The target is the DUF2314 domain-containing protein from Profundicola chukchiensis.

Target sequence: MESLKEHDLNYSLDLIFDELILEFIIYHPESDPNEIINRIFEELHNSCDFYKNKLESVHSLESEDENIYEVRPAYNLTAEACSRFKKEEEFHYSASGDKFVNVVFTEKVWQDFFTDQTTTVNHVDWGDDCTFRLTFLRSDNPERNQLISPGDMFYYQIIDETKDAWIMITEIYGNKYLKAKLYKGPAR

Starting minibinder: MTERERRREEAIAELRELLAAKRRVREVMATDENGGGSPQDRLIKSDLQRRISDVVRENEPELRQ

Backbone model:
């Protein structure tokens, strides 16, 4: 038996929230558990001032979902453009709080440089139509090391190019597609 | 404890771990110090969503009791 009385208020609320979600999932196994989770978040956000403030401090990135599509966006890149993408040496992409993560391509290595001065290193393998796979090798970011194991694979496709960015897509849960901008060069 | 009861307990334990991992990803994505919100972070979250769905679907009879 575990005692919730022994935990601080924030940790105890996190445990209660996770157990509430778990209870609803178990008693409704015919339903999509991720929709149950979304509905519970909405009810807590709308109904509980304390938890609403906690949610604001954790910050949900899903609210910028103009970049999520239910139909795979069309591949609109020439072979020549893909060759130019493969020769890029630096990119940057948006992160939370209007910050940027810098990416260095070096010898088929994709290395992210985060604003806390930590880095993640991935190996790049190319497929057809400007698809590529990043295989996680290592990170000195402690939280990403807890979430990702060496050898984990992440699949992307470059589908288009604008003046200052490459348009990248990946498939996410629910047969949906996330579109992201991979800006050319280092962050300014 | 029956095999069905054991499998139910294992599914619940796995769901609990996956929910905790999903909370940690959400925290990484929100933290300015980590530069969270990367496309890789969103794929980690997506994989956790899929794994949660898979555990429920694969163990539906055991979960129903």
């Amino acid at each position: 038996m575990e005692s919730l009385k022994e935990h601080d208020l924030n940790y105890s609320l996190d445990l209660i929230f996770d157990e509430l979600i778990l209870e609803f999932i178990i008693y409704h196994p015919e339903s999509d558990p991720n929709e149950i989770i979304n509905r519970i978040f909405e009810e807590l956000h709308n109904s509980c001032d304390f938890y609403k403030n906690k949610l604001e401090s954790v910050h949900s990135l899903e609210s910028e979902d103009e970049n999520i599509y239910e139909v795979r966006p069309a591949y609109n890149l020439t072979a020549e453009a893909c060759s130019r993408f493969k020769k890029e040496e630096e990119f940057h992409y948006s992160a939370s709080g209007d910050k940027f993560v810098n990416v260095v391509f070096t010898e088929k290595v994709w290395q992210d440089f985060f604003t806390d001065q930590t880095t993640t290193v991935n190996h790049v393998d190319w497929g057809d139509d400007c698809t590529f796979r990043l295989t996680f090798l290592r990170s000195d970011n402690p939280e990403r090391n807890q979430l990702i194991s060496p050898g984990d694979m992440f699949y992307y496709q470059i589908i288009d190019e604008t003046k200052d960015a490459w348009i990248m897509i990946t498939e996410i849960y629910g047969n949906k597609y996330l579109k992201a901008k991979l800006y050319k060069g280092p962050a300014r | 404890m029956t095999e069905r009861e054991r499998r139910r307990e294992e599914a619940i334990a796995e769901l609990r771990e996956l929910l905790a991992a999903k909370r940690r990803v959400r925290e990484v994505m929100a933290t300015d110090e980590n530069g969270g919100g990367s496309p890789q972070d969103r794929l980690i979250k997506s994989d956790l969503q899929r794994r949660i769905s898979d555990v429920v679907r694969e163990n539906e009879p055991e979960l129903r009791q």

All structures and effects here come from a prediction model's assessment of the interface, not from measurement.

The first step changes the binder's arginine 42 to tyrosine and glutamine 49 to glutamate. Computed binding goes up, and this becomes the baseline. Tyr42 leaves target Leu61 but keeps Leu178 and gains a hydrogen bond to Asp65. Glu49 keeps the old contacts while bringing a negative charge near target Glu62, so the tyrosine looks the likelier contributor, though neither is tested alone.

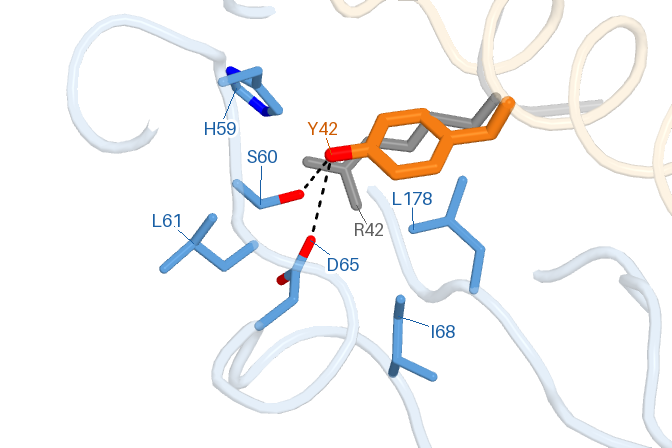
Arginine 42 to tyrosine, with the old side chain gray, the new one orange, and target residues including Leu61, Asp65 and Leu178 blue. The close-ups each come from a single predicted structure, whose polar contacts are dashed; the text follows the consensus of the predictions, so the two can differ.

Alanine 20 to tyrosine with leucine 43 to tryptophan sends computed binding down. Leu43 rests against target Phe154, Tyr156 and Thr170, whereas Trp43 reaches only Phe154, suggesting that the large ring fits poorly. Tyr20 finds no lasting partner.

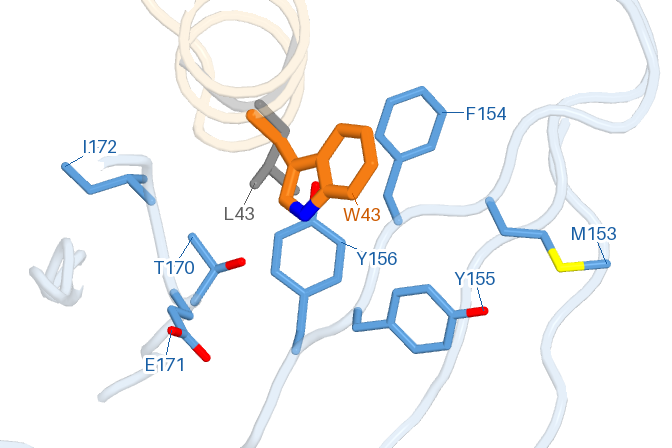
Leucine 43 to tryptophan, near target Phe154, Tyr156 and Thr170.

With glycine 36 to glutamate and proline 39 to leucine, computed binding goes down. Glu36 trades a backbone hydrogen bond with target Ser96 for a salt bridge with Arg144, and Leu39 adds contact with target Tyr93 and Tyr156. The backbone shapes that glycine and proline favor may matter more than those gains.

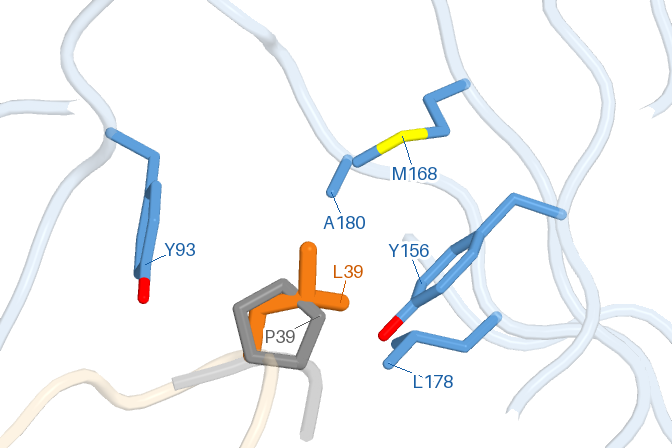
Proline 39 to leucine, among target Tyr93, Tyr156, Met168 and Leu178.

Next come arginine 8 to valine, glutamate 27 to aspartate and glycine 35 to leucine. Computed binding drops sharply. Val8 and Asp27 hardly engage the target, while Leu35 presses against its Ala95, Phe114 and Thr115. The contacts don't explain the loss, though the binder's loop may need glycine's flexibility.

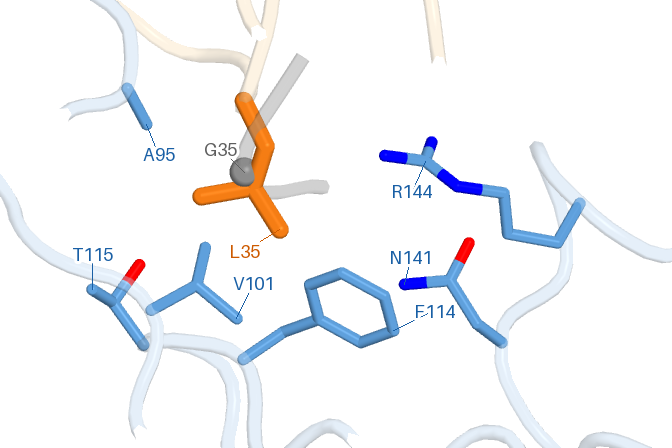
Glycine 35 to leucine, beside target Ala95, Phe114 and Thr115.

Changing asparagine 34 to aspartate and glutamine 40 to glutamate lowers computed binding. Gln40 lies against target Ile148 and Phe154, but Glu40 turns to Phe114 and Arg144, perhaps because its charge needs a partner. The loop shifts too: Asp34 meets target Ser96, and binder Gly36 loses its hydrogen bond there.

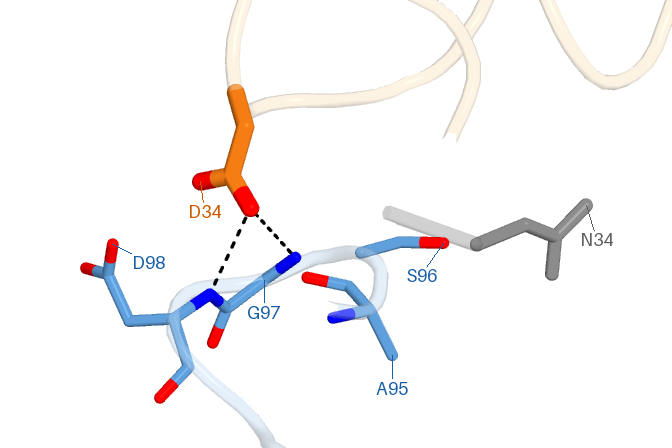
Asparagine 34 to aspartate near target Ser96, with the old binder laid onto the new pose.

After aspartate 41 to tyrosine, glutamate 60 to alanine and arginine 64 to leucine, computed binding goes down. Tyr41 hydrogen bonds to target Arg144 and touches Leu147, but gives up the Arg144 salt bridge, a plausible cost. Ala60 largely lets go of target Pro29, which Leu64 picks up.

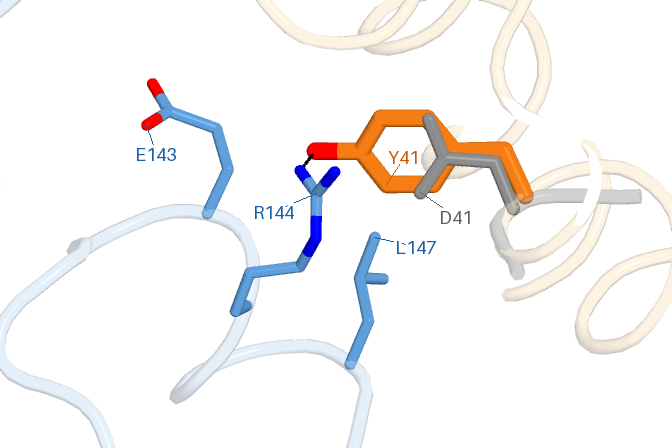
Aspartate 41 to tyrosine, with target Glu143, Arg144 and Leu147.

Leucine 15 to arginine, arginine 16 to glutamine and aspartate 41 to asparagine take computed binding far down. The binder can't be placed reliably, so only the old contacts offer clues. The substitutions remove charges that pair with target Glu19 and Arg144, and put a charge where leucine covers the hydrophobic target Leu22.

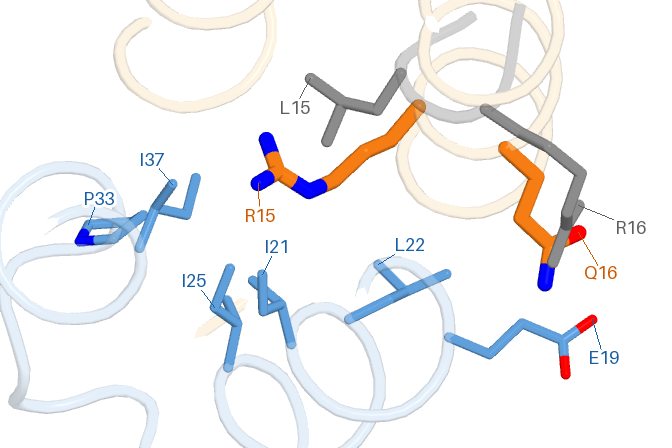
Leucine 15 to arginine and arginine 16 to glutamine, near target Glu19 and Leu22.

Combining glutamate 33 to asparagine, glutamine 40 to phenylalanine and lysine 45 to tyrosine leaves computed binding about level, so the baseline stays. Phe40 moves from target Ile148 and Phe154 to the largely aromatic cluster of Tyr93, Trp110, Tyr156 and Met168. That packing may offset losing Glu33's backbone hydrogen bond to target Thr115 and Lys45's salt bridge to target Glu62.

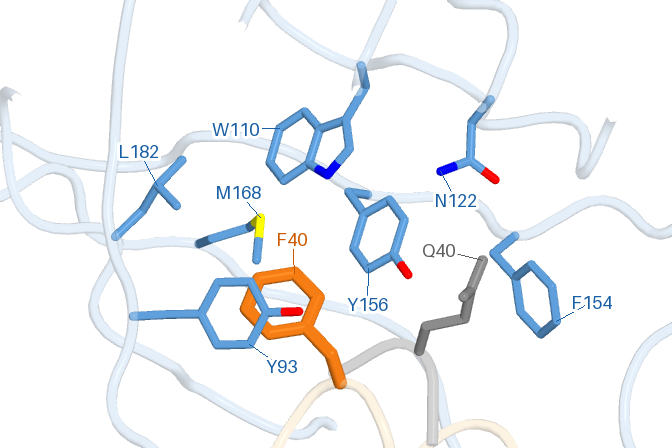
Glutamine 40 to phenylalanine, among target Tyr93, Trp110, Tyr156 and Met168.

The next step is glutamate 27 to proline, glutamine 40 to threonine and tyrosine 42 to phenylalanine, and computed binding falls steeply. The shorter Thr40 no longer reaches target Ile148 and Phe154, and Phe42 lacks the hydroxyl that bonds to target Asp65. Proline may also distort the first helix, so any of the three could be responsible.

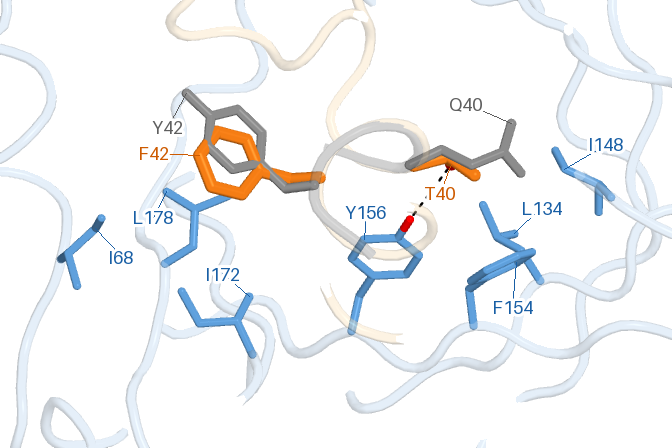
Tyrosine 42 to phenylalanine and glutamine 40 to threonine, with target Ile148, Phe154, Ile172 and Leu178.

With threonine 31 to serine, aspartate 32 to proline and isoleucine 44 to valine, computed binding goes up, and all three join the baseline. Where Asp32 only grazes target Ser96, Pro32 lies against Ser96, Gly97 and Lys99 and makes a backbone hydrogen bond to Thr115. Nearby binder residues gain hydrogen bonds to target Ser96 and Asn141. Ser31 stays marginal, and Val44 loses target Leu147. Proline may be holding the loop in a useful shape, although this step doesn't isolate it.

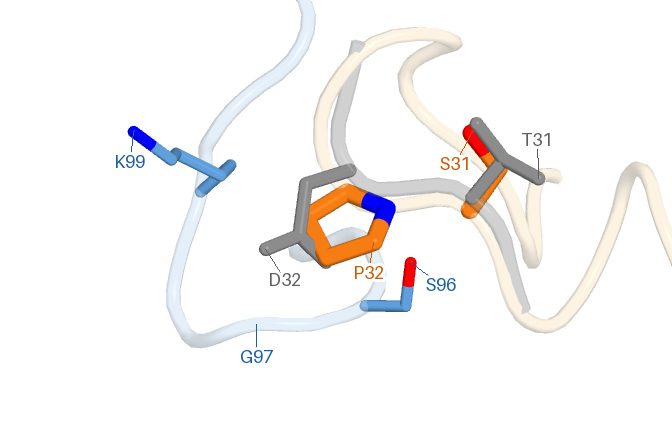
Aspartate 32 to proline and threonine 31 to serine, beside target Ser96, Gly97 and Lys99.

Arginine 23 to glutamine plus arginine 64 to lysine leaves computed binding essentially unchanged, and neither is kept. Gln23 gives up the salt bridge to target Asp18, while Lys64 still touches target Pro29. That bridge seems dispensable, unless a new hydrogen bond from binder Lys22 to target Asn34 compensates.

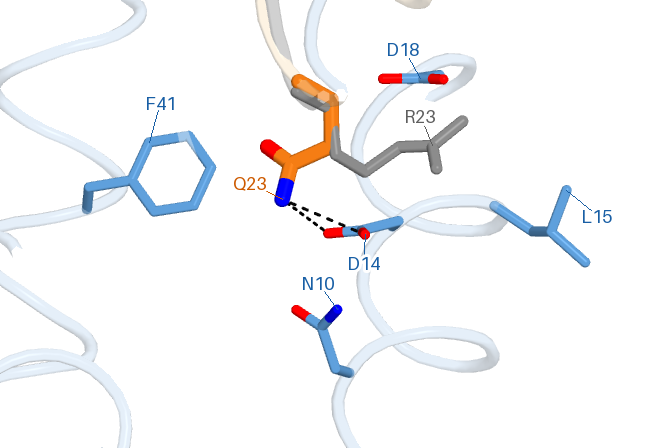
Arginine 23 to glutamine, near target Asp14, Asp18 and Phe41.

Substituting serine 31 to methionine and proline 32 to valine brings computed binding down. Met31 has no stable contact, and of proline's target partners Val32 keeps only Ser96. Binder Glu33 and Asn34 also lose hydrogen bonds, consistent with proline organizing its neighbors.

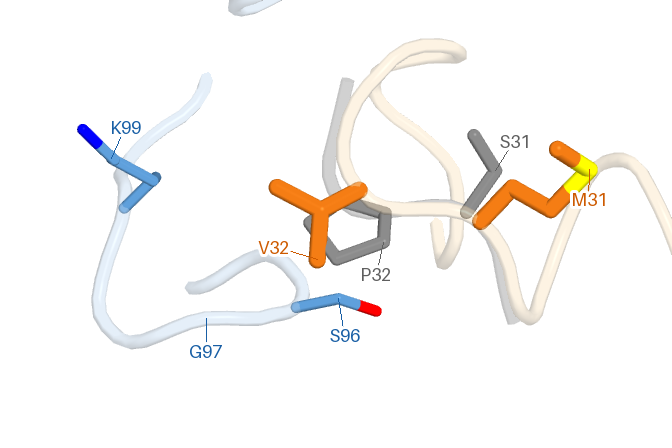
Proline 32 to valine and serine 31 to methionine, beside target Ser96, Gly97 and Lys99.

For proline 32 to alanine, serine 38 to aspartate and glutamine 40 to tyrosine, computed binding goes far down. Asp38 gains a salt bridge to target Arg144, and Tyr40 retains the hydrogen bond to target Asn122. Ala32, however, merely brushes the surface that proline covers, which may be part of the cost.

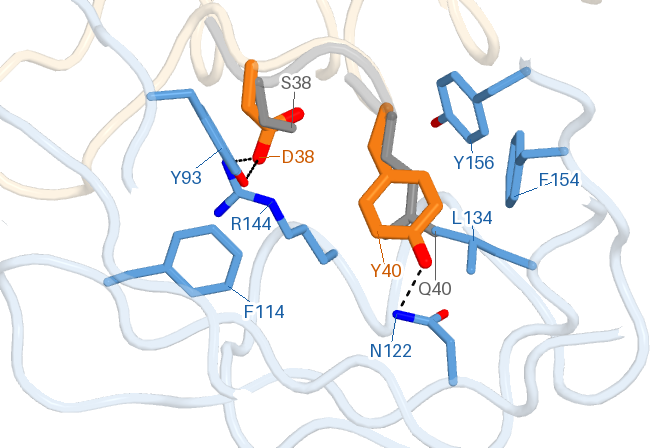
Glutamine 40 to tyrosine and serine 38 to aspartate, with target Tyr93, Asn122, Arg144 and Phe154.

Valine 28 to tryptophan, glycine 35 to glutamine and serine 38 to methionine together reduce computed binding. Trp28 extends to target Arg144 and Leu147, and Met38 stays on target Tyr93. But the backbone at position 35 swaps its bonds to target Thr115 and Arg144 for Ser96, and Pro32 slips off target Ser96 and Gly97, suggesting a costly loop rearrangement.

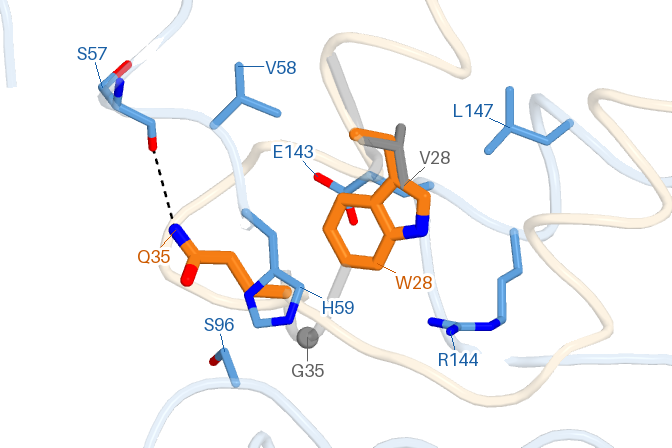
Glycine 35 to glutamine and valine 28 to tryptophan near target Ser96, Glu143, Arg144 and Leu147, with the old binder laid onto the new pose.

Glycine 36 to valine and glutamine 40 to leucine produce a large fall in computed binding. Val36 touches target Leu61 instead of bonding to Ser96, and Pro32 again loses packing. Leu40 keeps target Ile148 and Phe154, but its side chain cannot hydrogen bond to Asn122. Either substitution could account for the fall.

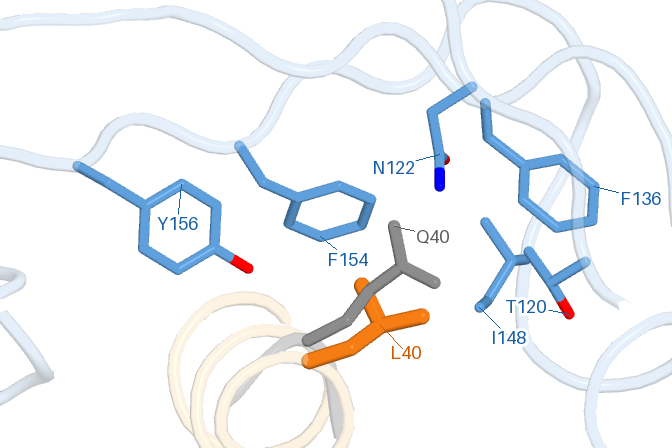
Glutamine 40 to leucine, near target Asn122, Ile148 and Phe154.

With isoleucine 12 to tryptophan, glutamine 40 to phenylalanine and serine 46 to isoleucine, computed binding goes down sharply. Trp12 spreads over target Leu22, Glu23 and Ile26, but Phe40 loses the hydrogen bond to target Asn122, and Ile46 loses the one to the backbone of target Tyr173. Since Phe40 also appears in a neutral step, its companions or the altered loop may make the difference.

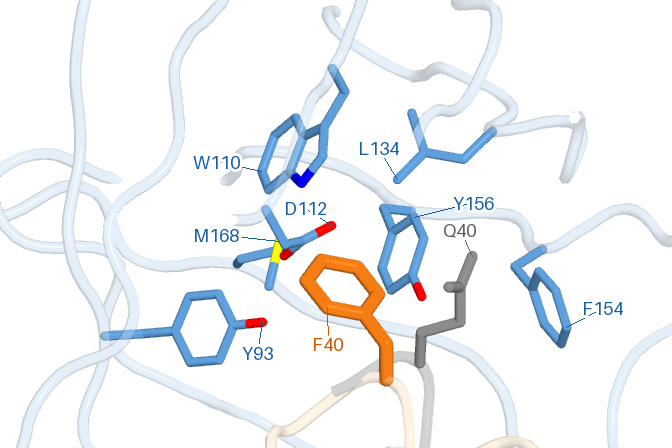
Glutamine 40 to phenylalanine, among target Tyr93, Trp110, Leu134 and Tyr156.

The best design carries Ser31, Pro32, Tyr42, Val44 and Glu49, and its computed binding is far above that of the start.

Final sequence: MTERERRREEAIAELRELLAAKRRVREVMASPENGGGSPQDYLVKSDLERRISDVVRENEPELRQ

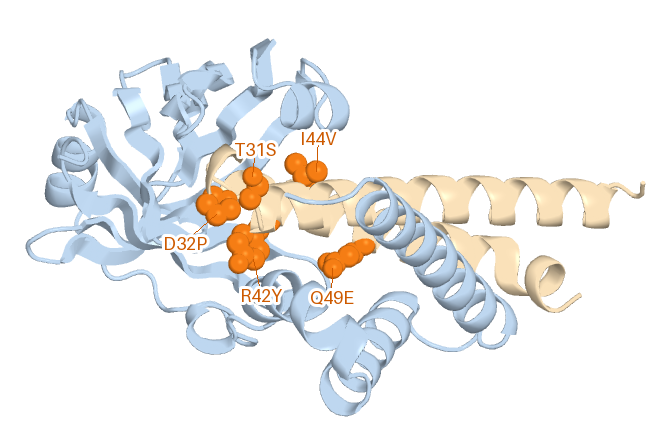
The final complex, with the target pale blue, the binder pale orange and the substituted side chains as orange spheres.

The predictions favor two helices joined by a closely fitted loop. In the first helix, hydrophobic Ile12, Leu15 and Leu19 cover the target's patch around Leu22, while Arg16 pairs with target Glu19. The loop does best with proline at 32 and glycines at 35 and 36, presenting its backbone to target Ser96, Thr115, Asp116 and Arg144.

In the second helix, they favor modest hydrophobic side chains at 39, 43 and 44 against the target's surface around Phe154 and Tyr156, and tyrosine at 42 against its Leu178. Polar residues complete the fit: Gln40 for target Asn122, acidic Asp41 for target Arg144, and small Ser46 for the backbone of target Tyr173.

Because the substitutions come in groups, these preferences are inferences. They argue against replacing the loop's proline or those glycines, neutralizing Asp41, or crowding position 43. Extra packing from a larger side chain often comes with lower computed binding, particularly when the loop's hydrogen bonds are lost.